Q: What is the target, and where does the binder sit?

A: It is an ArsR-type helix-turn-helix domain protein from Pseudomonadota. The site spans two helices, their adjoining loops and neighbouring strands.

Q: The binder is a nanobody, with both chains numbered sequentially rather than by an antibody scheme.

Target: MRSSNETSRDQPEEAAAPSDLLHDLRPHAALAVRLLKAMAHEERLLILCRLLAGECSAGELARDSALSQSAFSQHLTVLRGEGLVTSRKEAQTVFYSLARPDVADILYVLKRSCGA

Starting nanobody: EVQLVESGGGLVQPGGSLRLSCAASGFNIGSNNYIGWVRRAPGKGEELVARILPKFDVTYYADSVKGRFTISADISKNTAYLQMNSLRVEDTAVYYCARKRIGDGPNLANVIWGQGTLVTVSS

Folding the sequences together gives this model.
């Protein structure tokens, strides 16, 4: 059956306060979604979790992955391109580390929520 | 005013134990900080001995010390510890506490170092 909902939107609203808040939140939501999309893959989460222990070479990160070398490298490219990891070169070895403390904070919350 | 003050070094016989402390000030070790020890033996380069991220209680150990050394942190005392057991002559070195924040990048100027504490293992 159809329900005839009253329009609670008939209340006078302070347009400045509610619209100011929504205007301010929209750019944050877009950035948050981009960050979450960059993290939203099992292999990328595992890479980020391994990097909590400190910097790690690409070879060390790949050691336990079931992915092909090229598929694994694509995940590192996504993480680096989205600014979640940074790298340094020492001789012929590339080392990766976490670039953002907020990524570590998100991983902390996920650890407590999913594996507490 | 960020500082690390090490203590606990000294002379010990092979097989003995020492506990190093690294008291931090000017920052909270429970934030996104790695705290660790690097050692430098005479005529040798620097070796990362152990590192902890206290927020997650995640640790790293060099192969040379696994099973003998234990790193820990007490966030309420803002202090990290390195328990060194079954010490060997080759563990003789100056031990430096070091801190690096997540996100500081590769710039070594962002690493904060303690003054160093000497550990001598000798008969």
């Amino acid at each position: 059956m159809r329900s005839s909902n009253e329009t609670s939107r008939d209340q006078p609203e302070e347009a400045a306060a509610p619209s100011d808040l929504l205007h301010d939140l929209r750019p944050h939501a877009a950035l948050a979604v981009r960050l979450l999309k960059a993290m939203a893959h099992e292999e990328r989460l595992l890479i980020l979790c391994r990097l909590l222990a400190g910097e790690c070479s690409a070879g060390e990160l790949a050691r336990d992955s079931a992915l092909s070398q090229s598929a694994f490298s694509q995940h590192l490219t996504v993480l680096r391109g989205e600014g979640l990891v940074t790298s340094r070169k020492e001789a012929q070895t590339v080392f990766y580390s976490l670039a953002r403390p907020d990524v570590a904070d998100i991983l902390y919350v996920l650890k407590r929520s999913c594996g507490a | 005013e960020v500082q690390l003050v090490e203590s606990g070094g000294g002379l010990v016989q092979p097989g003995g134990s020492l506990r190093l402390s690294c008291a931090a000030s000017g920052f909270n070790i429970g934030s996104n900080n790695y705290i660790g020890w690097v050692r430098r033996a005479p005529g040798k380069g620097e070796e990362l001995v152990a590192r902890i991220l206290p927020k997650f209680d995640v640790t790293y150990y060099a192969d040379s010390v696994k099973g003998r050394f234990t790193i820990s942190a007490d966030i309420s005392k803002n202090t990290a510890y390195l328990q060194m057991n079954s010490l060997r002559v080759e563990d003789t070195a100056v031990y430096y506490c070091a801190r690096k924040r997540i996100g500081d990048g590769p710039n070594l100027a962002n690493v904060i170092w303690g003054q160093g504490t000497l550990v001598t293992v000798s008969s």

How do they meet?

A: The nanobody's CDR1 and CDR2 loops face the target around Leu52 and Asp105, while CDR3 reaches target Leu98 and Arg88. All structures and binding effects here, however plausible, are computed rather than measured.

Q: In the first round, is Y34T predicted to bind more strongly?

A: No, it appears to bind far more weakly. Binder Tyr34 hydrogen-bonds to the backbone of target Leu51 and Leu52 and rests against Leu52 and Gly54. Threonine is probably too short to do that, and the variant has no reliable placement.

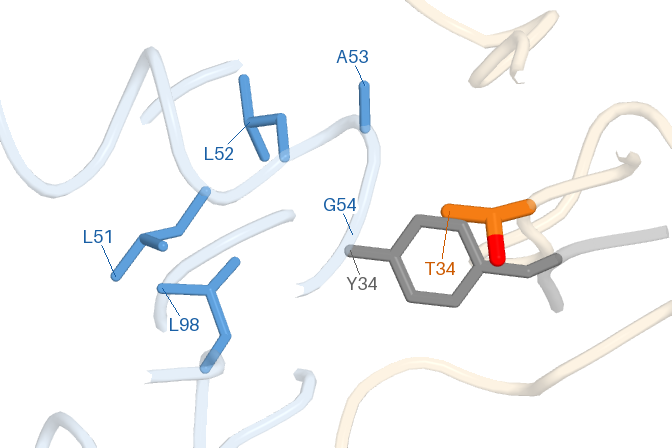
Y34T beside target Leu51, Leu52 and Gly54, with the old side chain gray, the new one orange and target residues blue. These views use one predicted model apiece and draw its polar contacts as dashes; the text goes by what most predictions agree on, which may be fewer bonds.

Q: In which direction do R51G and G103I together push binding?

A: Steeply downward, by prediction. Binder Arg51 hydrogen-bonds to the backbone of target Ala53, while binder Gly103 grazes target Leu98 through Pro101. Losing that bond or crowding that stretch could hurt, but no dependable complex emerges to distinguish them.

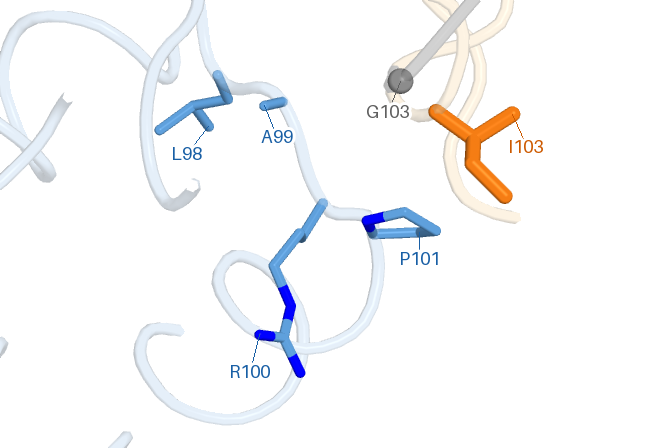
G103I, overlaid on the earlier design's pose, near target Leu98 through Pro101.

Q: If we introduce F56Y, should we expect improvement?

A: Yes, improvement is expected, making this the running best. Binder Phe56 touches target Leu52, Ala104, Leu107 and Tyr108. Tyrosine keeps only Tyr108 of these but adds packing and a hydrogen bond with target Asp105. Binder Arg51, Ile102 and Leu108 also gain contacts, so the benefit may be distributed.

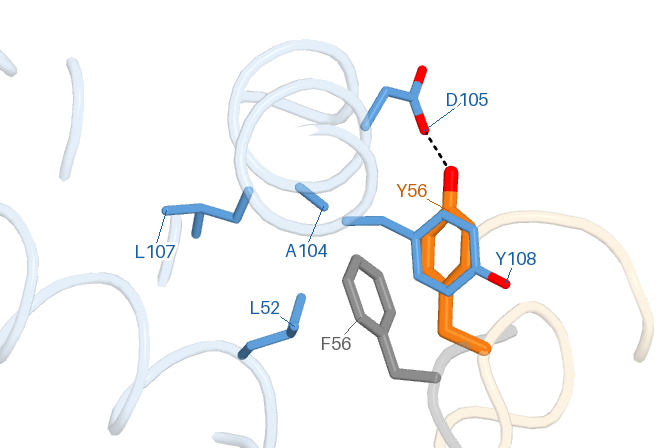
F56Y among target Leu52, Ala104, Asp105, Leu107 and Tyr108.

Q: How does N32Y with V58I fare against the running best?

A: It is predicted to fare better, and both substitutions carry forward. Binder Asn32 by now touches only target Pro101; tyrosine also reaches target Asp105 and hydrogen-bonds to it, while binder Lys55 loses its salt bridge there. Binder Ile58, like valine, lies against target Leu52 and Ala53, perhaps more snugly. Neither substitution can take sole credit.

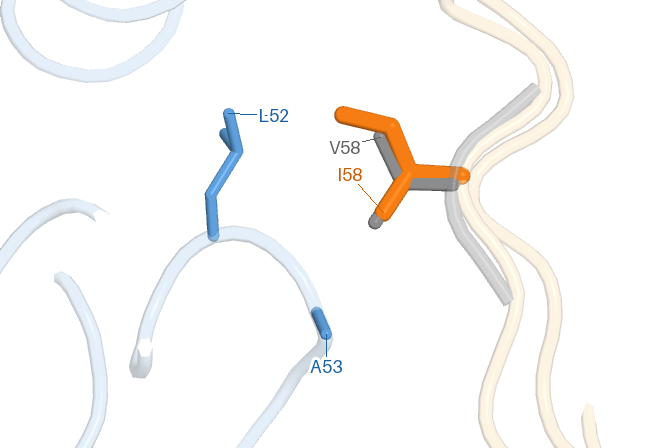
V58I beside target Leu52 and Ala53.

Q: Is Y32W with Y34L worth pursuing for binding?

A: No, predicted binding is far worse. Binder Trp32 preserves tyrosine's contacts, but binder Leu34 cannot hydrogen-bond through its side chain and loses target Leu51 and Leu52. That makes position 34 the likelier cause, though it is not isolated.

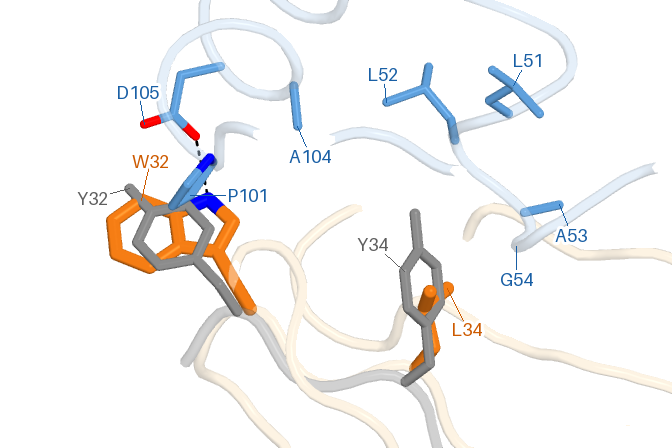
Y34L and Y32W near target Leu51 through Gly54, Pro101 and Asp105.

Q: Is Y34T with I102V worth synthesizing for tighter binding?

A: No, it is expected to bind much worse. Binder Thr34 touches only target Ala53, without tyrosine's backbone bonds. Binder Val102 keeps target Leu98 and Pro101 but loses Arg100. Both shorter side chains seem to sacrifice reach.

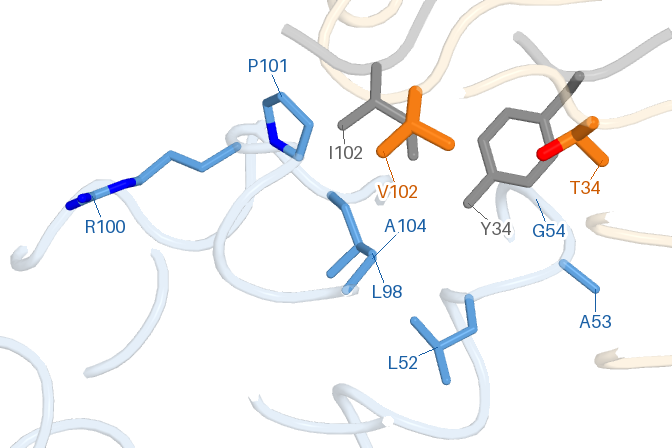
Y34T and I102V near target Ala53, Leu98, Arg100 and Pro101.

Q: Is K100T with G105D predicted to bind more strongly?

A: Yes, it appears stronger and becomes the running best. Binder position 100 has no lasting target contact before or after, and binder 105 gives up a faint touch on target Thr86. However, binder Asn107 now hydrogen-bonds to the backbone of target Ser87 and replaces binder Leu108 against target Arg88. The pair may act indirectly by reshaping CDR3.

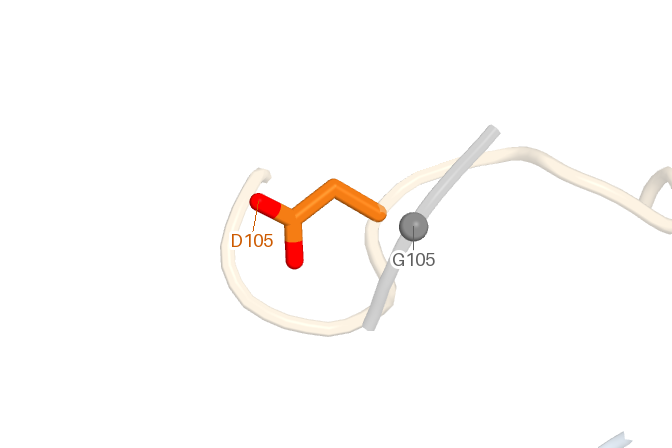
G105D on the binder, with no target residue close enough to draw.

Q: Which way does the reversal Y56F push binding?

A: Nowhere much, by prediction, so binder Tyr56 stays. Phenylalanine loses the hydrogen bond to target Asp105 but still touches it and Tyr108, and adds Ala104. Despite the earlier gain, the hydroxyl seems dispensable here, perhaps because binder Tyr32 now bonds to that aspartate.

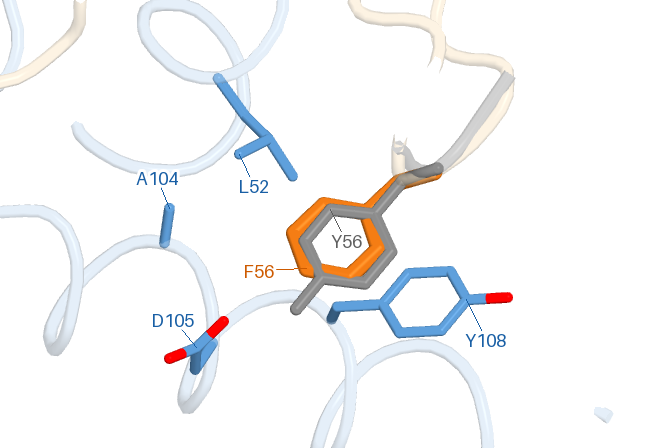
Y56F beside target Ala104, Asp105 and Tyr108.

Q: Should we expect Y32F with I58T to improve the binder?

A: No, expect a large decline. Binder Phe32 still covers target Pro101 and Asp105 and adds Ala104, but lacks the hydrogen bond. Binder Thr58 keeps target Leu52 and Ala53, offering these nonpolar residues a smaller, more polar partner. Either change could be costly.

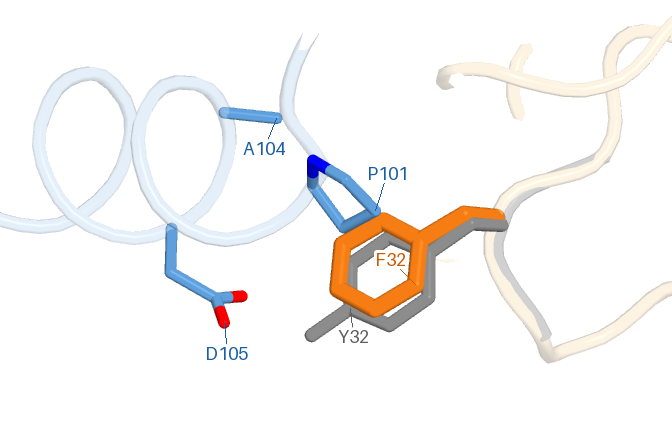
Y32F beside target Pro101, Ala104 and Asp105.

Q: How does Y34H with P106E compare with the running best?

A: About equally in the prediction, and neither is kept. Binder His34 bonds to the target backbone at Leu52 and Gly54 instead of Leu51 and Leu52. Binder Glu106 loses proline's contact with target Arg88 but hydrogen-bonds to Thr86.

Elsewhere, binder Gly103 gains a backbone bond to target Leu98, binder Arg51 and Ile102 lose contacts, and binder Asp105 approaches the similarly charged target Glu55. Gains and losses may cancel.

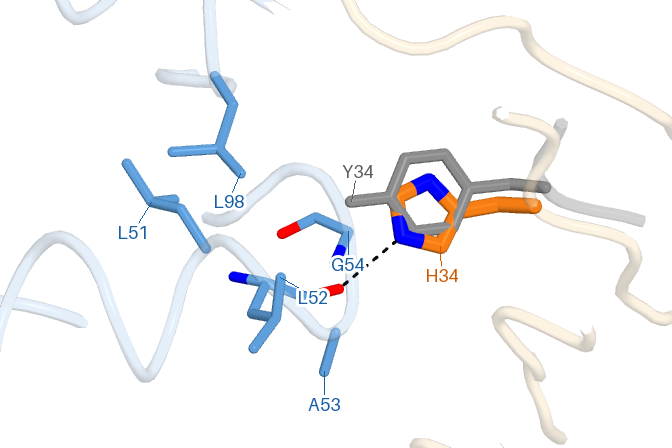
Y34H near target Leu51 through Gly54 and Leu98.

Q: Is Y32F with Y34A worth pursuing?

A: No, computed binding is far worse, with no trustworthy docking. The pair removes the binder hydroxyl that bonds to target Asp105 and the side chain that bonds to the target's Leu51 and Leu52 backbone, plausibly loosening CDR1 at both points.

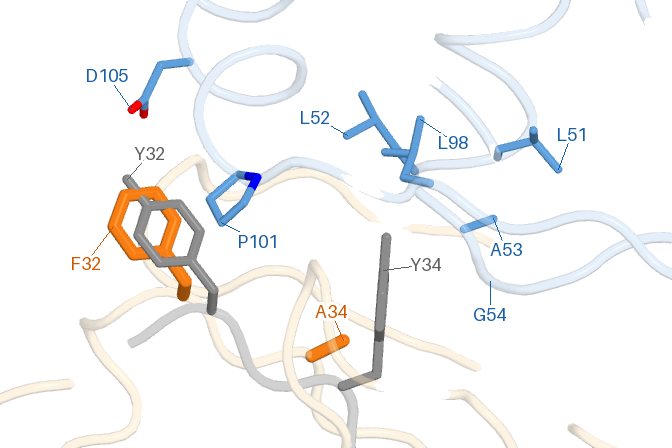
Y34A and Y32F near target Leu51, Leu52, Pro101 and Asp105.

Q: Would R51Y with Y56M be worth making for tighter binding?

A: No, it is predicted to bind far worse. In the running best, binder Arg51 bonds to target Ala53, and binder Tyr56 meets target Asp105 and Tyr108. The replacements may disrupt both patches, but their placement is too uncertain to say.

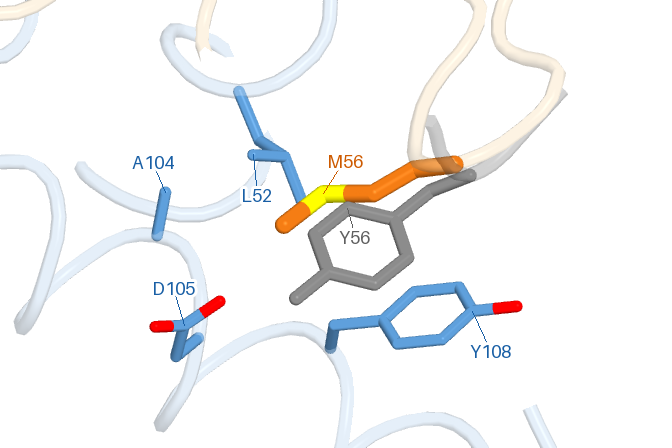
Y56M near target Leu52, Ala104, Asp105 and Tyr108.

Q: Is Y32V predicted to strengthen binding?

A: No, it appears much weaker. Binder Val32 retains target Pro101 but loses both packing and hydrogen bonding with Asp105. Binder Lys55 regains its salt bridge to that aspartate, apparently without making up the loss.

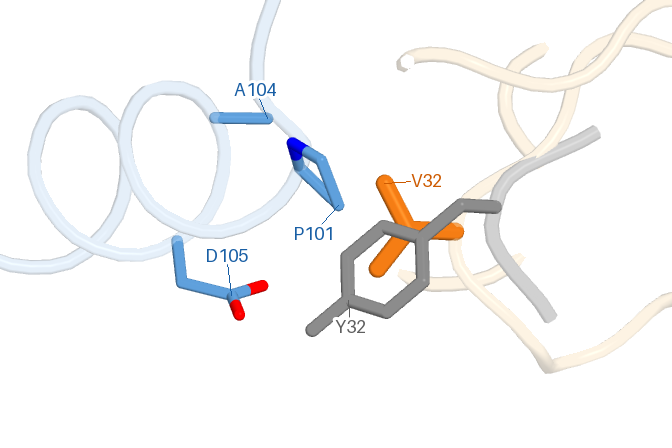
Y32V beside target Pro101, Ala104 and Asp105.

Q: In which direction does L53D move binding?

A: Sharply downward in the model, leaving no convincing bound arrangement. Binder Leu53 rests on target Leu52. Aspartate would put a charge against that hydrocarbon, probably shedding water with little in return.

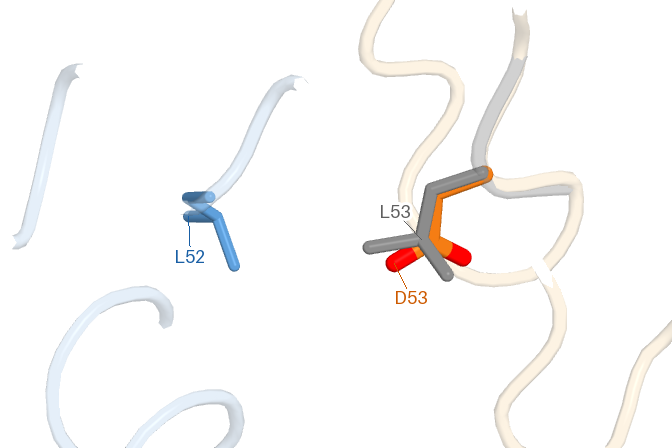
L53D, overlaid on the earlier design's pose, beside target Leu52.

Q: If we introduce Y32E, should binding improve?

A: No, expect a decline. Binder Glu32 keeps only target Pro101, and target Asp105, tyrosine's former partner, may repel it. Binder Lys55 recovers its salt bridge, but binder Asn107 lets go of target Ser87 and Arg88.

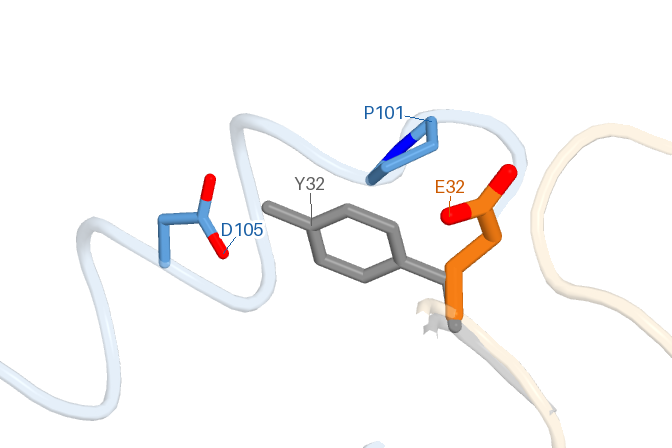
Y32E beside target Pro101 and Asp105.

Q: How does G103D fare against the running best?

A: It is predicted to fare worse. Binder Gly103 skims target Leu98, Ala99 and Pro101, whereas aspartate sits against Pro101. The contacts alone do not explain the decline; lost flexibility or an unpartnered charge might.

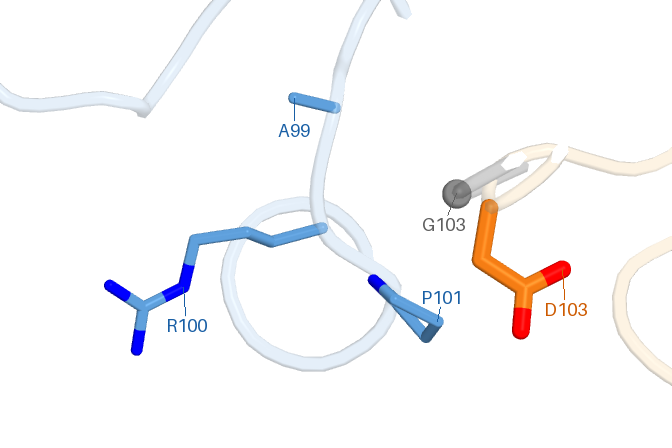
G103D near target Ala99, Arg100 and Pro101.

Q: Is Y32I with L53F worth following up for binding?

A: No, modelled binding is far worse. Binder Ile32 keeps target Pro101 but loses Asp105, as valine does. Binder Phe53 meets target Ala104 instead of Leu52. Both could contribute, so phenylalanine's own effect is unknown.

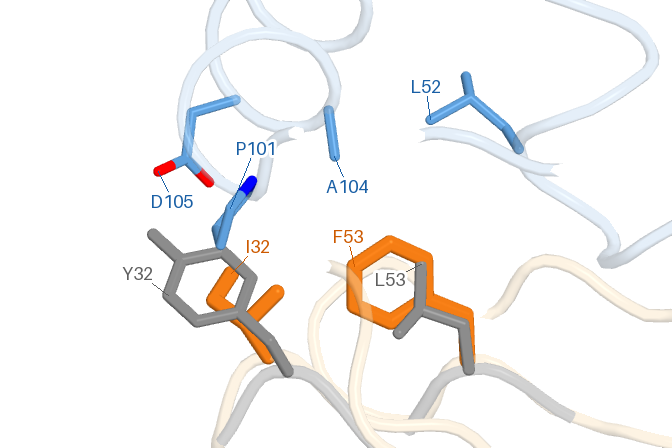
Y32I and L53F near target Leu52, Pro101, Ala104 and Asp105.

Q: Is L53M with Y56S worth synthesizing for tighter binding?

A: No, much weaker binding is expected, and the variant cannot be placed reliably. Serine removes the binder ring lying against target Asp105 and Tyr108, while flexible methionine may fit target Leu52 less well than leucine. Their effects cannot be separated.

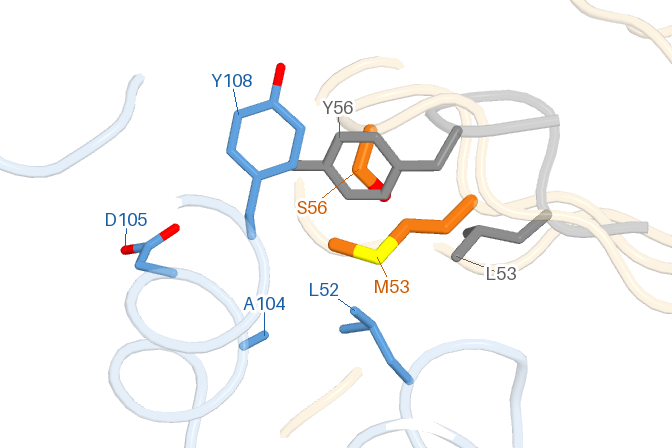
Y56S and L53M near target Leu52, Asp105 and Tyr108.

Q: Which design is best overall?

A: The one from round seven, carrying N32Y, F56Y, V58I, K100T and G105D. It is predicted to bind far better than the start, with a confidently modelled interface.

Its sequence: EVQLVESGGGLVQPGGSLRLSCAASGFNIGSYNYIGWVRRAPGKGEELVARILPKYDITYYADSVKGRFTISADISKNTAYLQMNSLRVEDTAVYYCARTRIGDDPNLANVIWGQGTLVTVSS

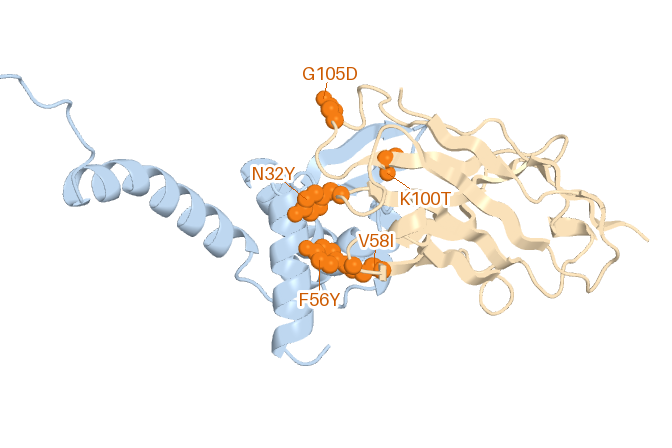
The final complex, with the target pale blue, the binder pale orange and side chains differing from the start as orange spheres.

Q: What does this target want from a binder?

A: The predictions favor hydrogen bonds to the target backbone from Leu51 to Gly54, supplied by binder Tyr34 and Arg51. Histidine at 34 is tolerated, at least alongside P106E. Nonpolar binder Leu53 and Ile58 cover target Leu52, while binder Tyr60 touches target Arg50.

Along the target helix from Pro101 to Tyr108, they favor two binder rings: tyrosine at 32, long enough to donate a hydrogen bond to target Asp105, and tyrosine or phenylalanine at 56.

In CDR3, they favor binder Ile102 against target Leu98, Arg100 and Pro101, a glycine beside it, and binder Pro106 and Asn107 along target Thr86 to Arg88, apparently helped by K100T and G105D together.

They disfavor threonine at binder 34, valine or glutamate at 32, and aspartate at 53 or 103. Replacing binder Arg51, making 58 polar or removing the ring at 56 also looks risky, though that evidence comes only from paired substitutions.